Editing a minibinder against a Myxococcia TY-Chap domain

The starting design is a helical minibinder of 63 residues, and it has no reliably modelled position on its target, a TY-Chap central domain-containing protein from Myxococcia. All structures and binding effects here are computed, and however believable, none is measured.

Target: MDETQLKEELAHAAVLVEDVIRRIGLEPDKVRISVPEPSRGWSLLRGSAAVAIFLRPARPGEDSAQLRIVAPIIRIGAGDPQPLFRALLELNAGGLGAVSFGVQEDRVVVVAERRTLDLERAEVEFLIHRVGAVGDHYDDELIARFGGSRISDPS

Starting design: MKVKLTKKELKYVREIFKYLDNIDNLTKRERINLQFALIAAKEEFGISTEKILKAYVEEREKQ

The predicted pose of the binder on its target:
């Protein structure tokens, strides 16, 4: 794929993402994350939780830009985190439907990543909702079993 | 600059510097966005928050 085609693919994906943001009832300009071009970023609030949406250009060895959606859900508590990590890996292996758990710094996150090639608006909508839904479904159980606190709770 | 950053890395962290310049006046959304930007810097470039803060102080002391 040549560089012009990759730039057009990224630009089209940005149009799709911003269309979804408008359909949610938000103005894309008011929710933008300041990131260097050609990357794009937006943040959405789902209840008291935040979801970040990123578009990044293709890396070396990739032939498409990437849509990445991230929802931090749990601040990992004190103590041994290994039981939590194992549980997250087991949940991932059981199938979560296009999303997975991860760990970033001291936080559990739910992540979706999808190539922008042939991306459709409905897929963007689905992934945004799916990330939030999986986080909401599991956050109470994971905190009850392993400690930590919900990211959306006051500190 | 004593902190070693590539041109690409420096371009990215300077976006973060814009948040830091207004740190006392950030809205809740801007604070959330700063957190996401710091995480992205680590994930994309492997640049720690500590390194970013040191680079910020160093750049602003030159001005």

Each trial edits the template, meaning the best design so far. Residues belong to the binder unless called the target's.

Trial 1. Problem: Would Y12→V/R29→D count as affinity-maturing? Solution: No, predicted affinity erodes. Helix 1 loses an aromatic ring, and position 29 in helix 2 turns from positive to negative. Neither design docks convincingly, so contacts cannot explain the decline.

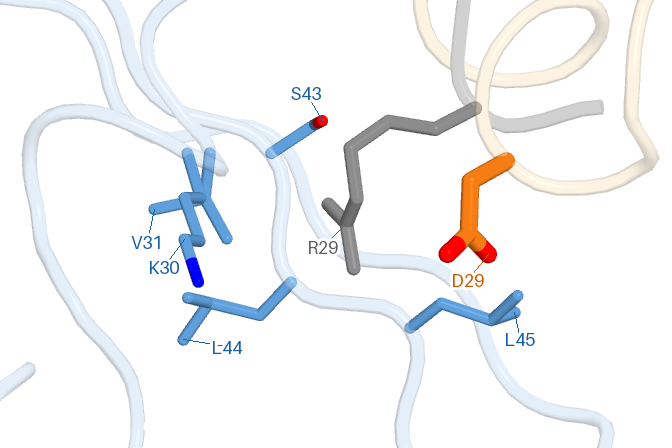
R29→D near target K30, V31 and S43, with the old side chain gray, the new one orange and target residues blue. Each close-up shows one of several predicted models, with close polar atoms joined by dashes; the text follows the consensus of the predictions, so the two can differ.

Trial 2. Problem: Y12→V/R29→T: keep or toss, binding-wise? Solution: Toss; modelled binding worsens. Position 29 is now small and neutral, so an added negative charge is not needed for a decline. The pose remains uncertain.

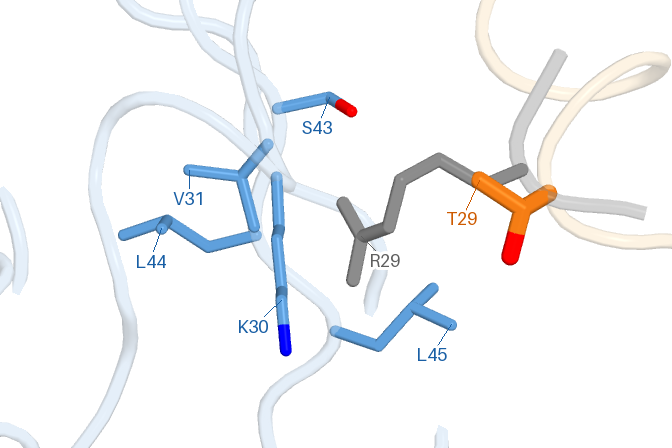
R29→T near target K30, V31 and S43.

Trial 3. Problem: Would Y19→L/I39→A/E44→I outcompete the template? Solution: Probably not; the predictions are about even. Helix 1 trades a ring for leucine, while helix 2 loses hydrophobic bulk at 39 and gains it at 44. With no settled pose, this says little about any one site, and the template stays.

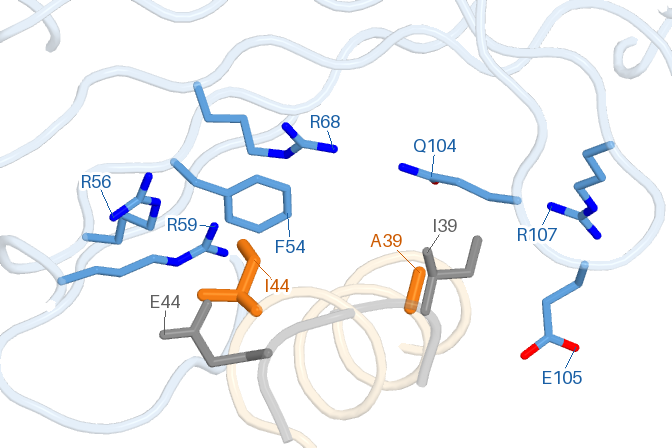
E44→I and I39→A near target F54, R56 and R107.

Trial 4. Problem: Does E43→D/E44→K mature affinity? Solution: No, computed affinity falls. In helix 2, one acid shortens and its neighbour becomes a base. There are no dependable contacts to show which edit matters.

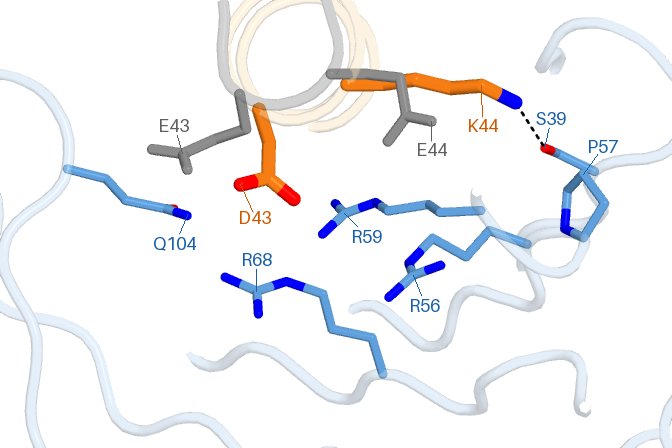
E43→D and E44→K near target S39, R56 and R68.

Trial 5. Problem: For binding, is Y12→T one to keep or toss? Solution: Toss; binding is expected to weaken. This lone edit shows that the model prefers tyrosine to threonine here. The lost ring or threonine's poorer fit to a helix could be responsible, but the unresolved pose cannot say.

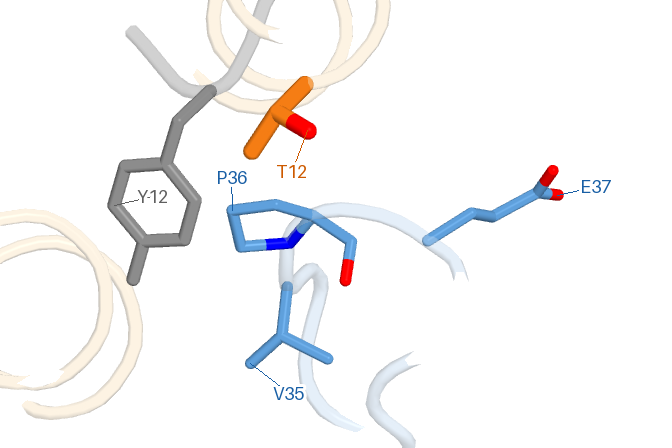
Y12→T near target V35, P36 and E37.

Trial 6. Problem: Would Y12→I/N33→L beat the template to the target? Solution: No, it is predicted to lose. Aliphatic side chains replace both the tyrosine and a polar asparagine in helix 2, and no clear docking emerges.

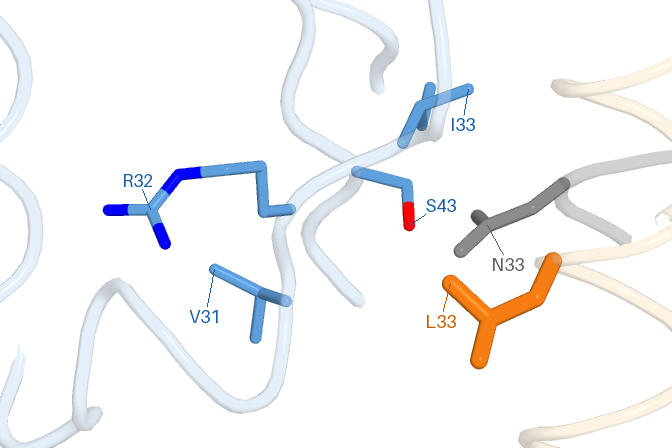
N33→L near target V31, I33 and S43.

Trial 7. Problem: Would Y12→W/N33→W be considered affinity-maturing? Solution: No, modelled affinity drops. Two large rings offer more surface to bury, yet the binder still finds no definite place on the target.

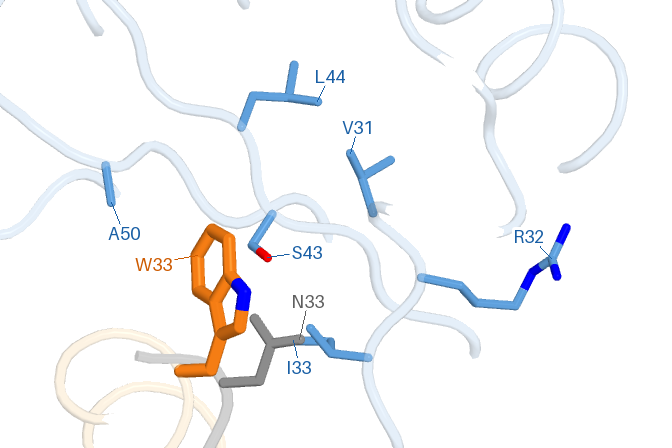
N33→W near target V31, I33 and S43.

Trial 8. Problem: Y12→M/R29→K: keep or toss? Solution: Toss; predicted binding suffers. Lysine preserves the charge at 29 and methionine suits a helix, but the pair still falls short, with no trustworthy contacts to explain why.

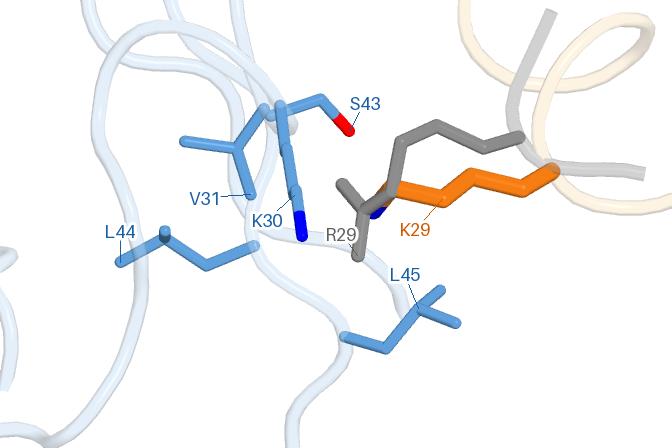
R29→K near target K30, V31 and S43.

Trial 9. Problem: Would Y12→F/N33→W/K42→N outcompete the template? Solution: Probably not; they look evenly matched in the model. Of the replacements tried at 12, only phenylalanine appears in a design that holds level, hinting that a tyrosine-like ring suits the site. However, the helix 2 edits could contribute, and the pose is still unsettled. The starting design remains the template.

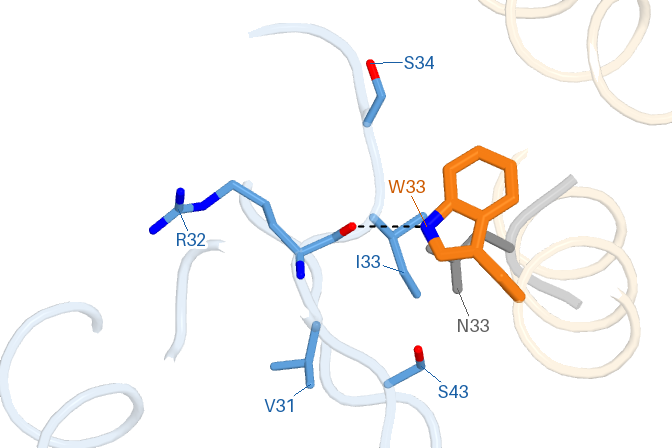
N33→W near target I33, S34 and S43.

Trial 10. Problem: Does E15→Y/F36→M/E43→K mature affinity? Solution: No, it erodes predicted affinity. Helix 1 gains a ring, while helix 2 loses one and has a charge reversed. Neither design is placed firmly enough to assign a cause.

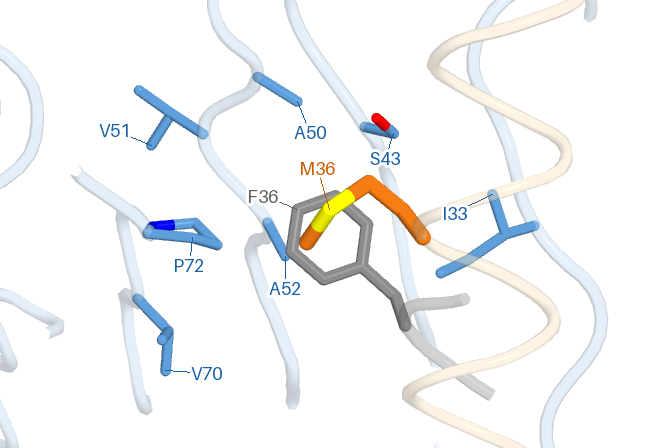
F36→M near target I33, A52 and P72.

Trial 11. Problem: N33→D/E43→D: keep or toss, binding-wise? Solution: Keep; predicted binding improves greatly, and this becomes the template. Where there was no reliable pose, helix 2 now settles against the target's strands. D33 rests on target I33 and hydrogen-bonds to target S43. D43 forms a salt bridge with target R68 and hydrogen-bonds to target Q104 and, through its own backbone, to target R59. The short acids plausibly anchor the helix at two separate points. Neither earns the credit alone, and E43→D fared worse when paired with E44→K.

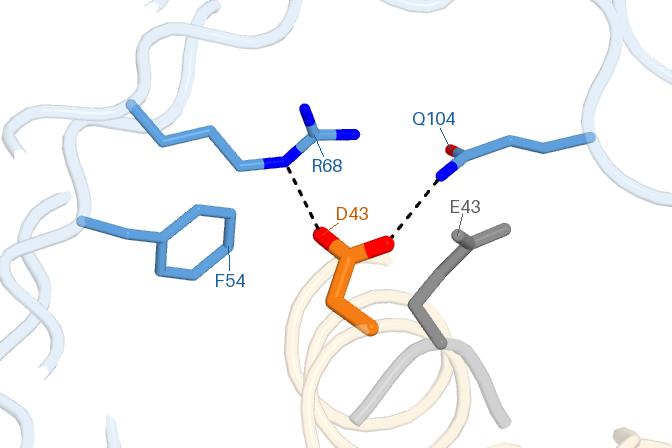
E43→D with target F54, R68 and Q104.

Trial 12. Problem: Would D43→N/E44→D/T49→I outcompete the template? Solution: No, it is predicted to lose badly. Neutral N43 gives up the salt bridge to target R68 and only grazes target R59 and Q104. D44 keeps the glutamate's contacts with target P36 and S39. In helix 3, I49 lacks threonine's hydroxyl, and both the side-chain and backbone hydrogen bonds to target E105 vanish. I39 also slips off target F54. The lost polar links at 43 and 49 are the likeliest causes.

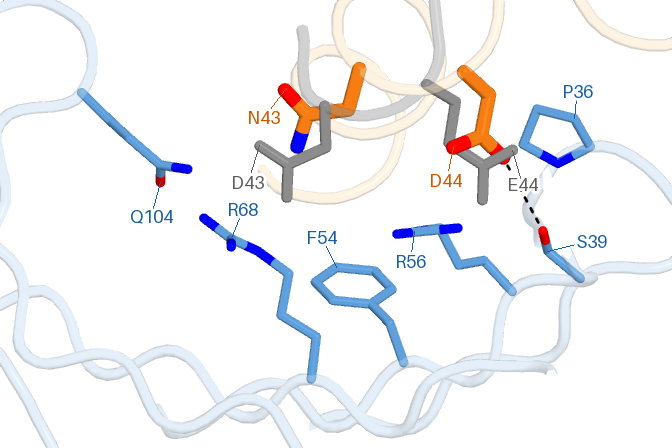
E44→D and D43→N with target P36, S39, R68 and Q104.

Trial 13. Problem: Would K42→Y count as affinity-maturing? Solution: Yes, predicted affinity rises, and the edit joins the template. The lysine in helix 2 made no lasting contact with the target, whereas tyrosine lies against target Q104 and E105. As the only edit, it earns the credit, probably because a broad, fairly rigid ring covers this surface better than a flexible chain.

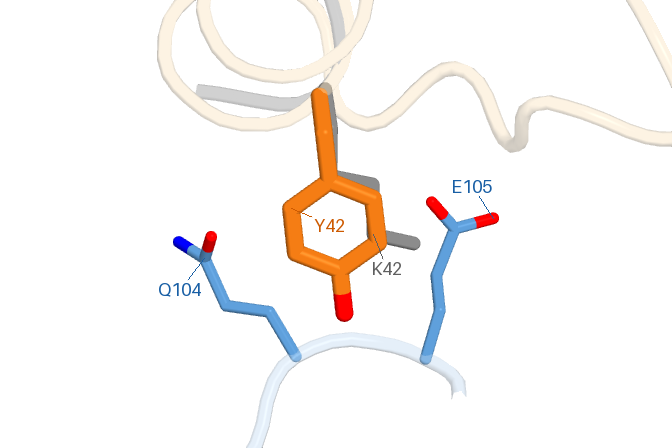
K42→Y with target Q104 and E105.

Trial 14. Problem: Q35→E/F36→I/A37→M: keep or toss? Solution: Keep; modelled binding improves, and all three helix 2 edits enter the template. Q35 only brushed target P72 and I151, but E35 forms salt bridges with target R75 and R107 and nestles against target R107 and I151. The smaller I36 holds on to target I33, S43, A52 and F54 while letting go of target A50, V51 and P72. M37, like alanine, hardly reaches target S34. Elsewhere, K8 and K28 gain hydrogen bonds to the backbone of target E37 and G47, respectively, and K28 meets target L45. R29 loses hydrogen bonds to target V31 and S43. An acid facing two arginines is the most persuasive explanation, though no variant isolates it.

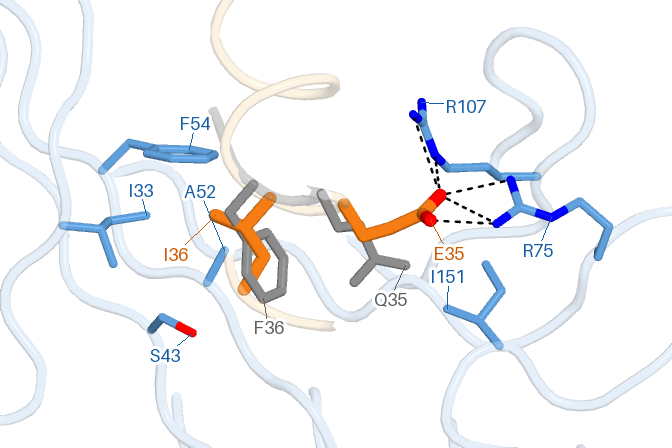
F36→I and Q35→E with target I33, F54, R75 and R107.

Trial 15. Problem: Would R29→H/I39→Q win the target from the template? Solution: No, it is expected to lose by a wide margin. R29 lay along target V31 and S43 and hydrogen-bonded to the latter's backbone, while the shorter histidine just skims target K30 and S43. Q39 touches target V70 and hydrogen-bonds to target Q104, but abandons isoleucine's packing on target F54, P72 and R107. K28 also loses target L45 and G47, and I32 leaves target S152. Reduced reach at 29 and a polar group in a largely hydrophobic patch may both contribute.

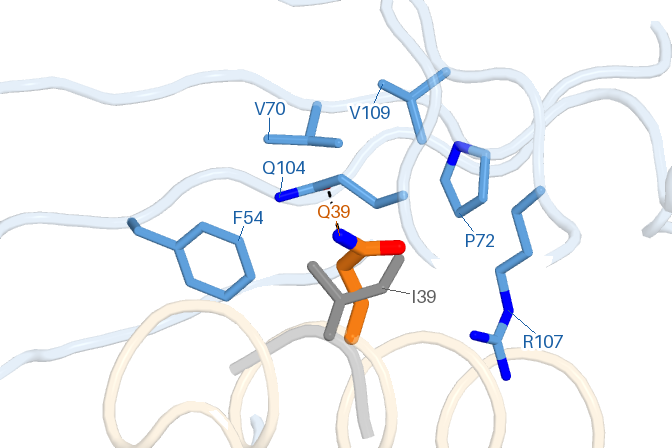
I39→Q with target F54, V70, P72 and Q104.

Trial 16. Problem: Does E35→D/L38→I/I39→G mature affinity? Solution: No, computed affinity declines, and the template stands. D35 keeps both salt bridges and adds a hydrogen bond from its backbone to target R107, but no longer reaches target I151. I38, like leucine, scarcely meets target R107. G39 has no side chain to cover target F54 and P72, and it may loosen the helix. R29 regains its bond to the backbone of target V31, but K28 loses target L45 and G47, and R31 loses target D153. Lost packing is a plausible cause, although the design carrying A39 held level before there was a settled pose.

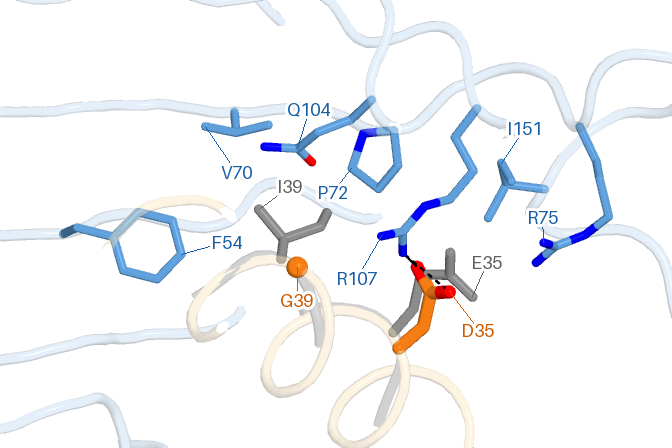
E35→D and I39→G with target F54, P72, R75 and R107.

The best design overall comes from trial 14 and carries N33→D/Q35→E/F36→I/A37→M/K42→Y/E43→D. It has a confidently modelled interface and is predicted to bind far better than the starting design.

Final design: MKVKLTKKELKYVREIFKYLDNIDNLTKRERIDLEIMLIAAYDEFGISTEKILKAYVEEREKQ

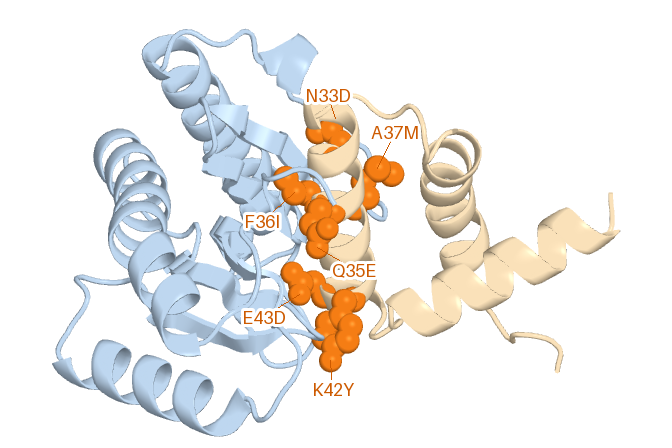
The whole final complex, with the target pale blue, the binder pale orange and the side chains that differ from the start as orange spheres.

For this target, the predictions favor a helix laid across the strands, with a hydrophobic middle and well-placed acids. I32, I36, I39 and A40 cover a patch that includes target L45, A50, A52, F54 and P72. Around it, E35 pairs with target R75 and R107, D43 pairs with target R68, and D33 hydrogen-bonds to target S43.

At the edges, the predictions favor tyrosine at 42 against target Q104 and E105, a long arginine at 29 beside target V31 and S43, and threonine at 49 bonding to target E105. Y12, E44 and F45 gather at target P36, and Y12 also hydrogen-bonds to the backbone of target S34.

The changes to avoid are removing the charge at 43 or the hydroxyl at 49, shortening 29, putting glutamine or glycine at 39, and replacing Y12 with anything unlike it. Only Y12→T and K42→Y were tried alone, so the other preferences are inferred from combined edits and modelled contacts.